# Exploring substitutions in a nanobody against a Phytoplasma DUF2963 protein

The target is a DUF2963 domain-containing protein from Phytoplasma.

Target sequence: MTKKIMYKADDKTIDFIVEYNDKGQRIKEIDYKPDGKTIHYISEFNDKGQKIKEITYYPNGKTIHYISEFNDKGQMIKEIFYCIDGETIDCIEEFNDKGRIIKKIIYRYENKN

Starting nanobody, numbered sequentially rather than by an antibody scheme: QVQLVESGGGLVQAGGSLRLSCAASGFTLSDYQVWWYRQAPGKEREWVAAINISGMLTWYADSVKGRFTISRDNAKNTVYLQMNSLKPEDTAVYYCNVLWRLGGGRYQHYWGQGTQVTVSA

Predicted structure:
């Protein structure tokens, strides 16, 4: 497994990091915010170079905001949204091949004073 | 037309209270998690409070815990931030926001114009 760090034009600020498998195929990419220190999203790819999953973080760069899943045609099929803690699921949405929501699950939790 | 409009800011003495409103028009706010952020002059925008879609769970930044309360009134399409025991350090422009769907699997945070809160010593 090989990692490559890609820098912005200043040759100092990280733009993104790419990970490759032993066959030289991209399997993961970490994309940073303009500061080059805060993670914006992480993408995962299949052996055909297609994105299959993307994890997007809250502005703090530490807690997961939502996870997107894609089919082998590059279409989003599912999203899981998290609360600000990055651990509690708030809702799940599923999509058809035209990008329209076909299922939405909103999680209800006991009210906590 | 889709809008988020913050209101309820103003000038208040330290120890005082204000209630901010985040009113949505053109879309249903109860379908969204809502966050309050604030930005003081010369500082980065910082998270303050969050309320989940159902309204059953709330979160607060440590700096405001015990003083601020977020709530939602779905009948009024509005989220509130009750701010008690205000300190000069709470002086900022306060923004509410939601994660807005752009289409094609893309999202961005949609912000209101903000409301100024000024707390005098």
């Amino acid at each position: 497994m090989t990692k490559k760090i890609m820098y912005k034009a200043d040759d100092k600020t990280i733009d993104f990091i790419v990970e490759y498998n032993d066959k030289g195929q991209r399997i993961k990419e970490i994309d940073y915010k303009p500061d080059g220190k805060t993670i914006h999203y992480i993408s995962e790819f299949n052996d055909k170079g297609q994105k299959i999953k993307e994890i997007t973080y809250y502005p703090n760069g530490k807690t997961i905001h939502y996870i997107s899943e894609f089919n082998d045609k590059g279409q989003m099929i599912k999203e899981i949204f998290y609360c600000i803690d990055g651990e509690t699921i708030d809702c799940i949405e599923e999509f058809n091949d035209k990008g329209r929501i076909i299922k939405k699950i909103i999680y209800r939790y006991e009210n906590k004073n | 037309q889709v809008q988020l409009v913050e209101s309820g800011g103003g000038l208040v003495q330290a120890g005082g209270s204000l209630r901010l409103s985040c009113a949505a028009s053109g879309f249903t706010l109860s379908d969204y998690q809502v966050w309050w952020y604030r930005q003081a002059p010369g500082k980065e925008r910082e998270w303050v409070a969050a309320i989940n879609i159902s309204g059953m769970l709330t979160w607060y930044a440590d700096s405001v815990k015990g003083r601020f309360t977020i709530s939602r009134d779905n009948a009024k399409n509005t989220v509130y931030l009750q701010m008690n025991s205000l300190k000069p350090e709470d002086t900022a422009v306060y923004y509410c926001n939601v994660l807005w769907r752009l289409g094609g699997g893309r999202y961005q945070h949609y912000w209101g114009q903000g409301t100024q809160v000024t707390v005098s010593a």

All structures and binding effects here are model predictions, not experimental observations.

## 1. Positions 53 and 107

Changing Ile53 to Thr in CDR2 and Tyr107 to Pro in CDR3 improves predicted binding. Thr53 keeps the backbone hydrogen bond to target Asp90 and adds one through its hydroxyl, a good partner for a carboxylate. Pro107 still rests against target Tyr66 but gives up Glu79 and Phe81.

Nearby, binder Arg106 gains packing against target Tyr41 and a salt bridge to Glu54, while binder Arg101 loses its bridge to target Glu93. The gains may outweigh the losses, though neither substitution is tested alone. Both carry forward in the incumbent, the best design so far.

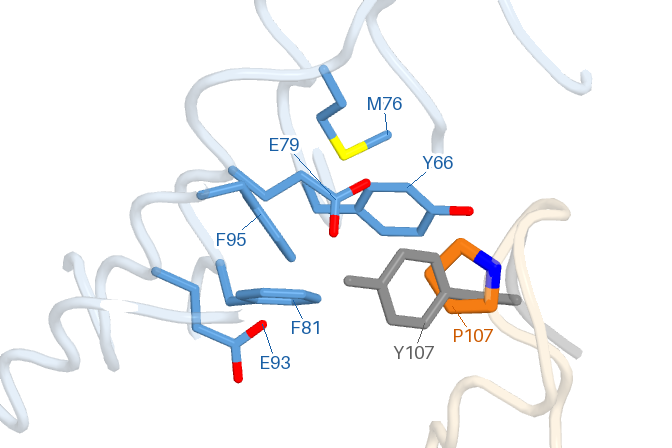
Tyr107 to Pro near target Tyr66, Glu79 and Phe81, with the old side chain gray, the new one orange and target residues blue. The close-ups each come from a single predicted structure, whose polar contacts are dashed; the text counts only contacts that most of the models share.

## 2. Positions 52 and 53

With Asn52 to Ser and Thr53 to Met in CDR2, the mutant ranks lower than the incumbent. Either residue at 52 only grazes the target. Met53 lies against target Asp90, Cys91 and Ile106 but lacks threonine's side-chain hydrogen bond to Asp90, a plausible source of the decline.

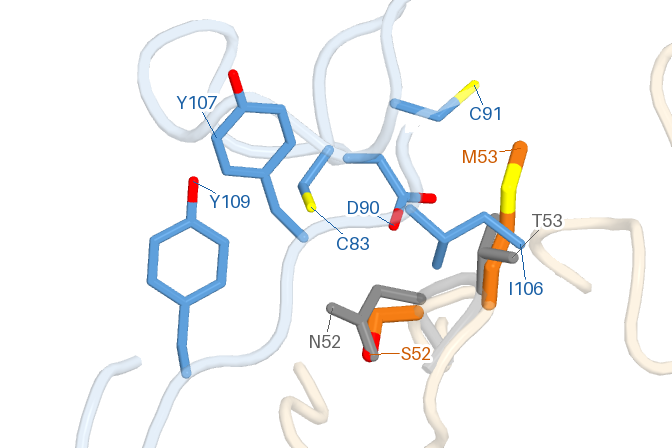
Asn52 to Ser and Thr53 to Met beside target Cys83, Asp90 and Ile106.

## 3. Positions 101 and 106

Arg101 to Phe with Arg106 to Asn is expected to hurt. These CDR3 arginines form salt bridges with target Glu79 and Glu54, respectively. Phe101 instead meets target Phe95 and Ile101, and Asn106 only brushes Met76. Hydrophobic contact apparently does not make up for the lost charge pairing.

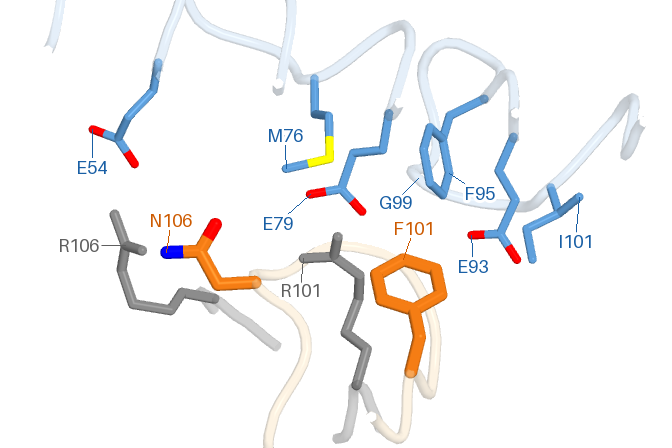
Arg101 to Phe and Arg106 to Asn with target Glu54, Glu79 and Phe95.

## 4. Positions 50 and 57

Ala50 to Pro and Leu57 to Ile, both in CDR2, greatly reduce predicted binding. Ile57 preserves the contact with target Tyr109, while Pro50 loses most of alanine's packing against target Ile84. These small differences hardly explain the drop; proline may distort the supporting backbone.

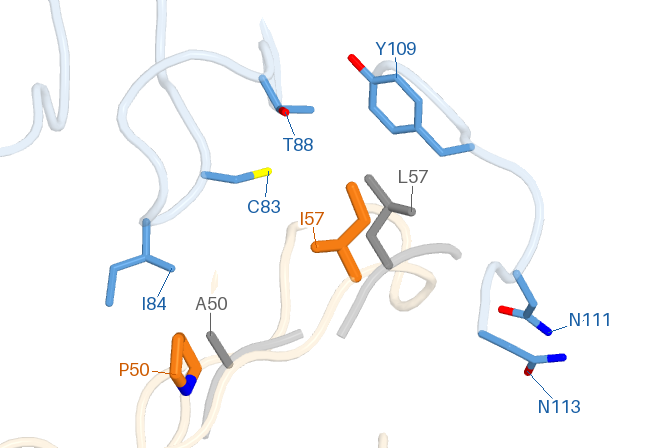
Ala50 to Pro and Leu57 to Ile near target Ile84 and Tyr109.

## 5. Positions 35 and 57

The mutant combining Trp35 to Asp and Leu57 to Pro is expected to be a much weaker binder. In CDR1, Trp35 lies against target Tyr58 and His65, whereas aspartate makes no lasting contact. Pro57 still reaches target Tyr109 and adds Cys83. Lost aromatic packing is a likely cost, although proline could also strain CDR2.

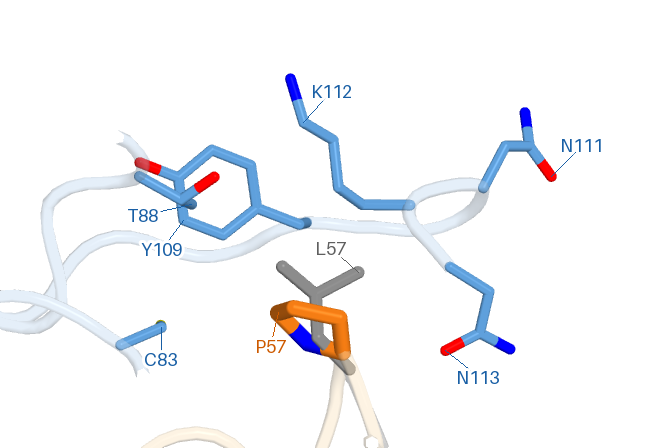
Leu57 to Pro beside target Cys83 and Tyr109.

## 6. Positions 54 and 101

Ser54 to Arg with Arg101 to Leu ranks far lower. In the incumbent, Ser54 touches target Arg108 and Arg101 pairs with target Glu79. The mutant cannot be placed reliably, so its contacts are unknown. Bringing positive charges together while removing a salt bridge could be responsible.

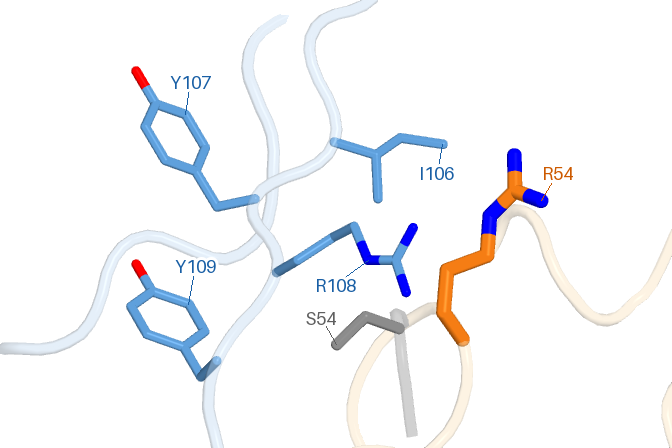
Ser54 to Arg with target Ile106, Arg108 and Tyr109.

## 7. Positions 33 and 52

After Gln33 to Trp and Asn52 to Ile, predicted binding is sharply reduced. Gln33 in CDR1 normally hydrogen-bonds to the backbone of target Tyr82 and sits against Asp90, which binder Asn52 skims. No dependable binding arrangement emerges for the mutant. Bulkier, more hydrophobic side chains may fit this polar spot poorly.

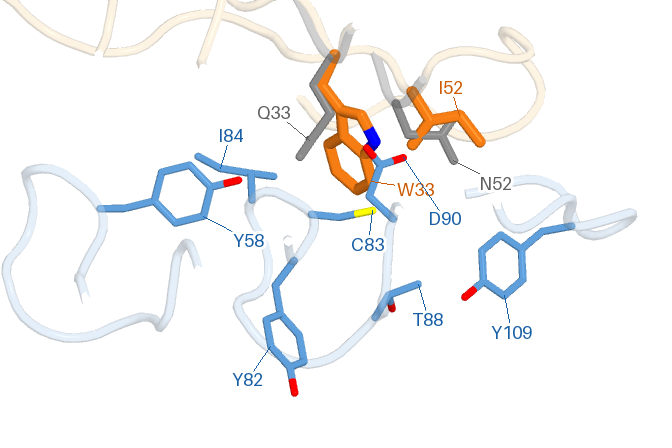
Gln33 to Trp and Asn52 to Ile, overlaid on the incumbent's pose, near target Tyr58, Tyr82 and Asp90.

## 8. Positions 53 and 59

Thr53 to Asn and Trp59 to Gln are together expected to hurt considerably. Asn53 bonds to the backbone of target Tyr107, abandoning Asp90 and Ile106. Gln59 keeps target Ile84 but loses Cys83. Binder Ser54 and Leu57 also lose their packing, suggesting that CDR2 as a whole sits less snugly.

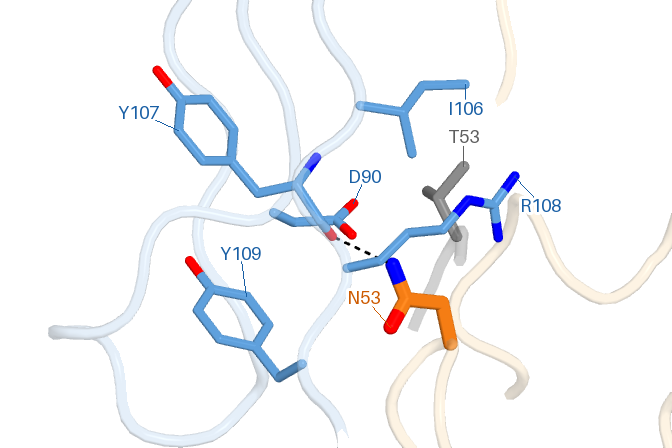
Thr53 to Asn near target Asp90, Ile106 and Tyr107.

## 9. Positions 57 and 107

Leu57 to Met with Pro107 to Gly ranks lower. Met57 retains target Tyr109 and adds Thr88, while Gly107 trades packing against target Tyr66 for a backbone hydrogen bond. Binder Leu99 loses target Phe81, and binder Arg106 its bond to target Thr56, perhaps because glycine loosens CDR3.

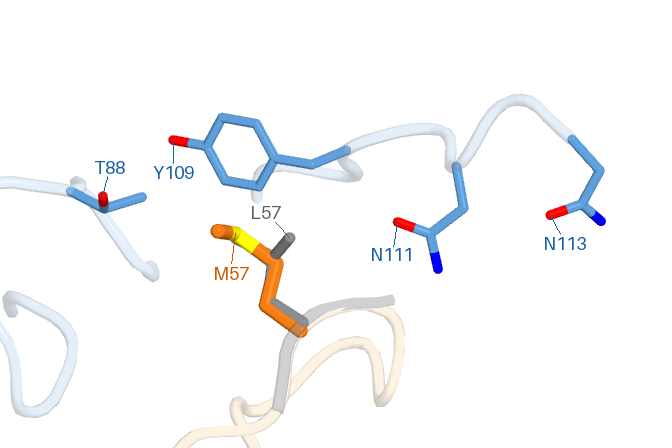
Leu57 to Met beside target Thr88 and Tyr109.

## 10. Positions 50 and 99

Changing Ala50 to Leu and Leu99 to Phe is expected to give a weaker binder. Leu50 touches target Ile84, as alanine does. In CDR3, Phe99 keeps target His65 and Tyr66 but misses Phe81. The larger side chains gain no partners, and a flat ring may fit this aromatic cluster less well than leucine.

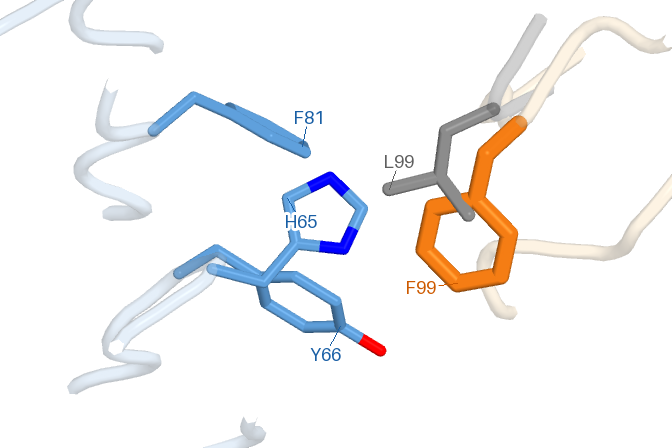
Leu99 to Phe among target His65, Tyr66 and Phe81.

## 11. Positions 31 and 58

Asp31 to Ile in CDR1 and Thr58 to Ser in CDR2 leave predicted binding essentially unchanged. Ile31 keeps the backbone hydrogen bond to target Lys104 and adds packing against Ile106. Position 58 gains a backbone bond to target Asn113. Binder Arg106 loses target Tyr41, possibly offsetting these additions, and the incumbent stays.

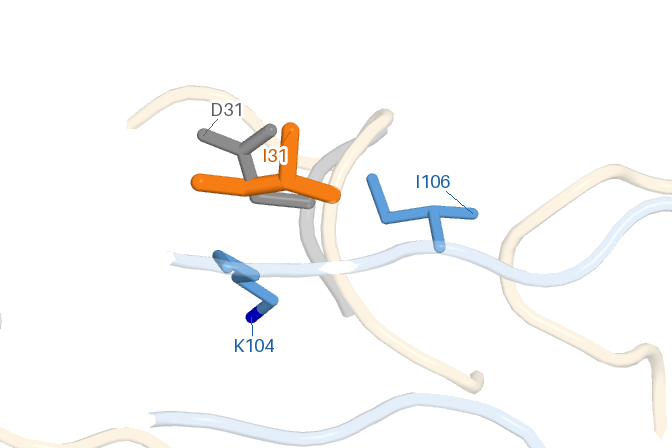
Asp31 to Ile near target Lys104 and Ile106.

## 12. Positions 53 and 57

With Thr53 to Gly and Leu57 to Ser, the mutant ranks much lower. Position 53 lets go of target Asp90 and Ile106, and position 57 of target Tyr109. Neither small replacement finds a stable partner, so CDR2 probably loses both polar and hydrophobic anchoring.

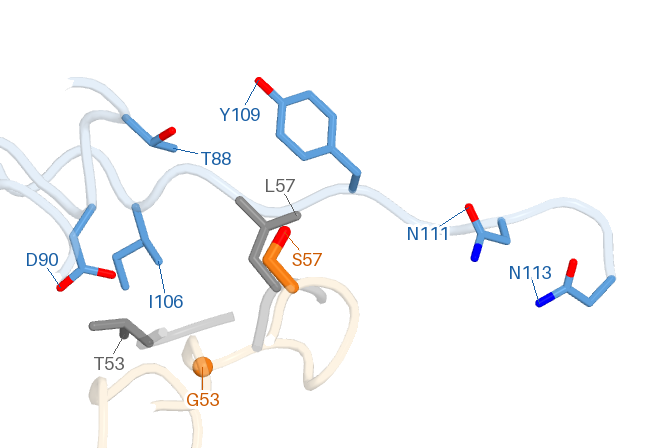
Thr53 to Gly and Leu57 to Ser with target Asp90, Ile106 and Tyr109.

## 13. Positions 50 and 53

Ala50 to Lys plus Thr53 to Ile severely reduces predicted binding. The modelled complex is too uncertain to assign contacts. Isoleucine removes the hydroxyl that bonds to target Asp90, yet the starting design accommodates it. Suspicion therefore falls more on lysine, long and charged, where alanine meets hydrophobic target Ile84.

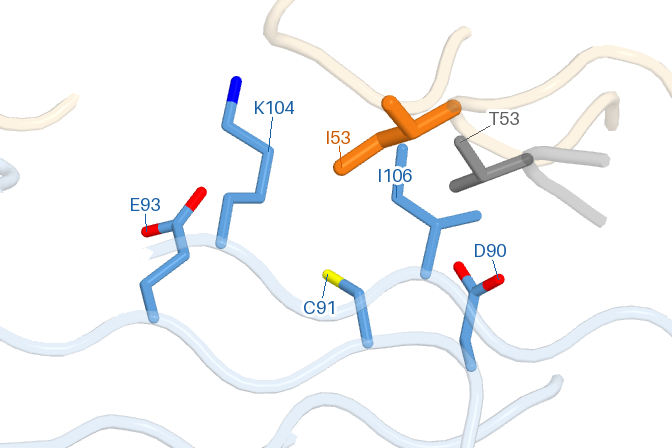
Thr53 to Ile near target Asp90, Cys91 and Ile106.

## 14. Positions 54 and 106

Ser54 to Ala with Arg106 to Tyr ranks about level with the incumbent, which is retained. Ala54 still touches target Arg108. Tyr106 exchanges arginine's contacts, including target Glu54, for packing against Phe70 and Met76. That packing and a restored salt bridge from binder Arg101 to target Glu93 may compensate.

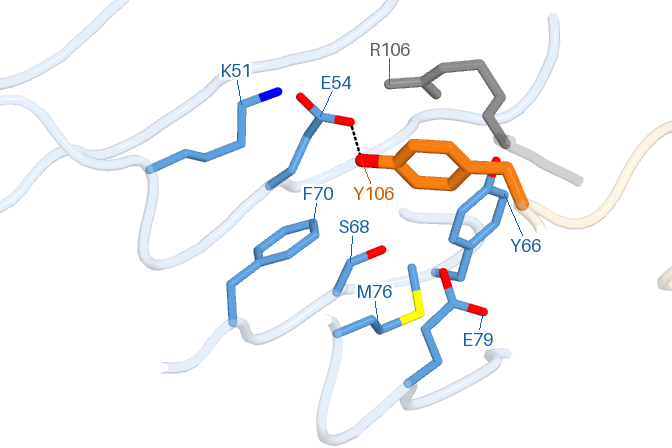
Arg106 to Tyr with target Glu54, Phe70 and Met76.

## 15. Positions 59 and 106

Trp59 to Phe and Arg106 to Ile leave predicted binding about the same, and neither is adopted. Phe59 keeps target Cys83 and Ile84 and adds Asp85, while Ile106 has no persistent partner. Binder Asn52 now bonds to target Asp90 and binder Arg101 to target Glu93, perhaps balancing the loss of Arg106's polar network.

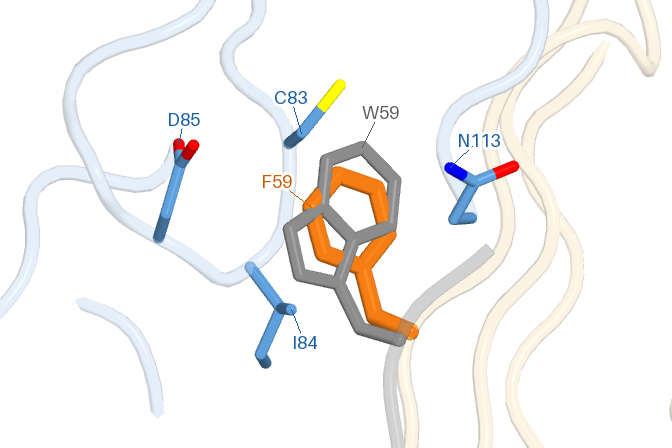
Trp59 to Phe beside target Cys83, Ile84 and Asp85.

## 16. Positions 54 and 101

Ser54 to Pro with Arg101 to Leu is expected to hurt. Pro54 keeps target Arg108 and adds Ile106. Leu101 reaches target Phe95 but cannot pair with Glu79. As with phenylalanine at this position, hydrophobic packing seems a poor exchange for the salt bridge.

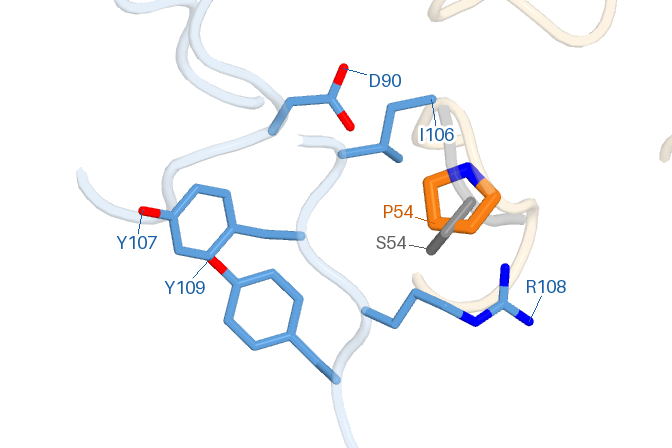
Ser54 to Pro near target Ile106 and Arg108.

## 17. Positions 50 and 59

The mutant with Ala50 to Gly and Trp59 to Phe is expected to be a stronger binder and becomes the incumbent. Gly50 gives up target Ile84, while Phe59 still covers Cys83 and Ile84. Binder Asn52 gains a hydrogen bond to target Asp90, and binder His109 meets target Pro59.

Smaller side chains may let the surfaces settle together. Phe59 also appears in a neutral mutant, alongside Ile106, so its share of the benefit remains unclear.

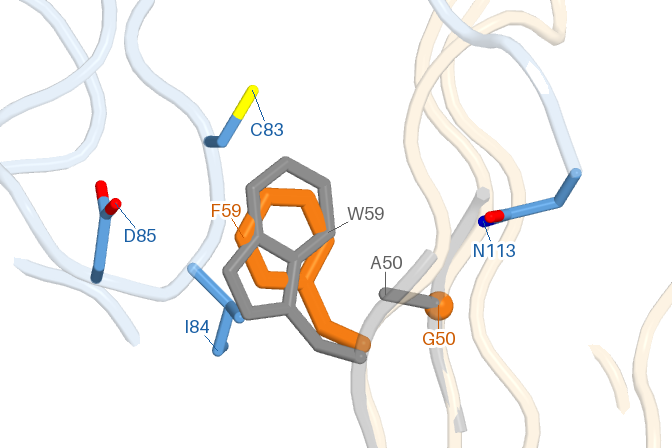
Ala50 to Gly and Trp59 to Phe beside target Cys83 and Ile84.

## 18. Positions 99 and 101

Leu99 to Asp with Arg101 to Met ranks far lower than the new incumbent. Asp99 hydrogen-bonds to target His65 but loses Tyr66 and Phe81. Met101 trades target Met76 and the Glu79 salt bridge for Phe95. Placing a charge among aromatic rings and breaking a charge pair probably both contribute.

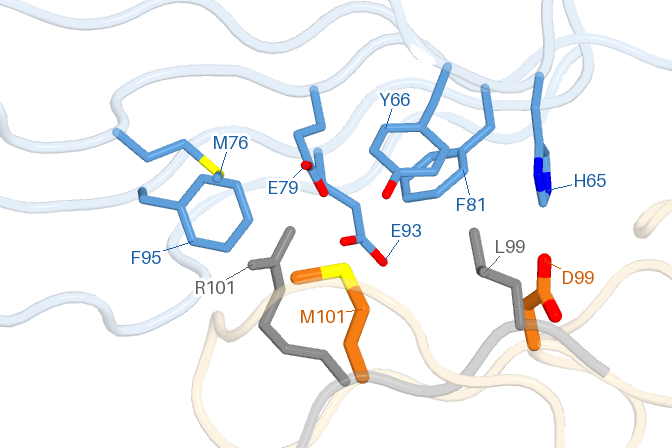
Leu99 to Asp and Arg101 to Met with target His65, Tyr66, Glu79 and Phe81.

## The final design and what the target wants

The best design is mutant 17, which ranks far higher than the start and has a confidently predicted interface. It carries Ala50 to Gly, Ile53 to Thr, Trp59 to Phe and Tyr107 to Pro.

Final sequence: QVQLVESGGGLVQAGGSLRLSCAASGFTLSDYQVWWYRQAPGKEREWVAGINTSGMLTFYADSVKGRFTISRDNAKNTVYLQMNSLKPEDTAVYYCNVLWRLGGGRPQHYWGQGTQVTVSA

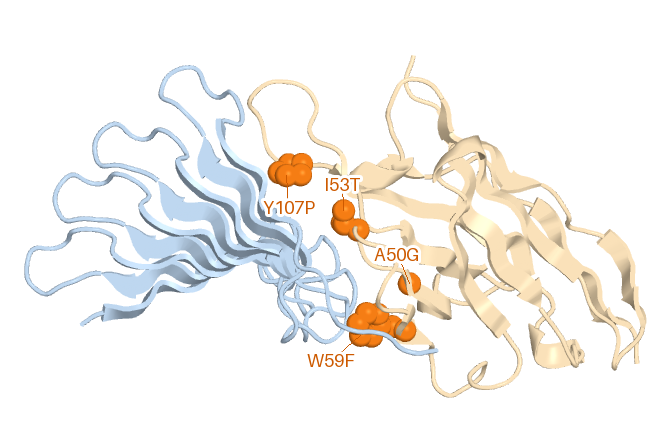
The final complex, with the target pale blue, the binder pale orange and side chains that differ from the start as orange spheres.

Because substitutions come in pairs, preferences at single positions are inferences. In CDR2, the predictions favor compact polar residues, Asn52 and Thr53, facing target Asp90. They also favor Leu57 against target Tyr109 and an aromatic ring at 59 over target Cys83 and Ile84, with a very small residue at 50.

In CDR1 and CDR3, they favor Gln33 bonding to the target backbone, hydrophobic Trp35 and Leu99 on the aromatic patch around target His65, and positively charged Arg101 opposite target Glu79. Pro107 appears to suit target Tyr66. Binder positions 31, 58 and 106 look more tolerant, despite Arg106's extensive contacts.

The predictions disfavor bulk or proline at binder position 50, acidic residues at 35 or 99, hydrophobic replacements for Gln33 or Arg101, and shrinking 53 and 57 until they no longer reach the target.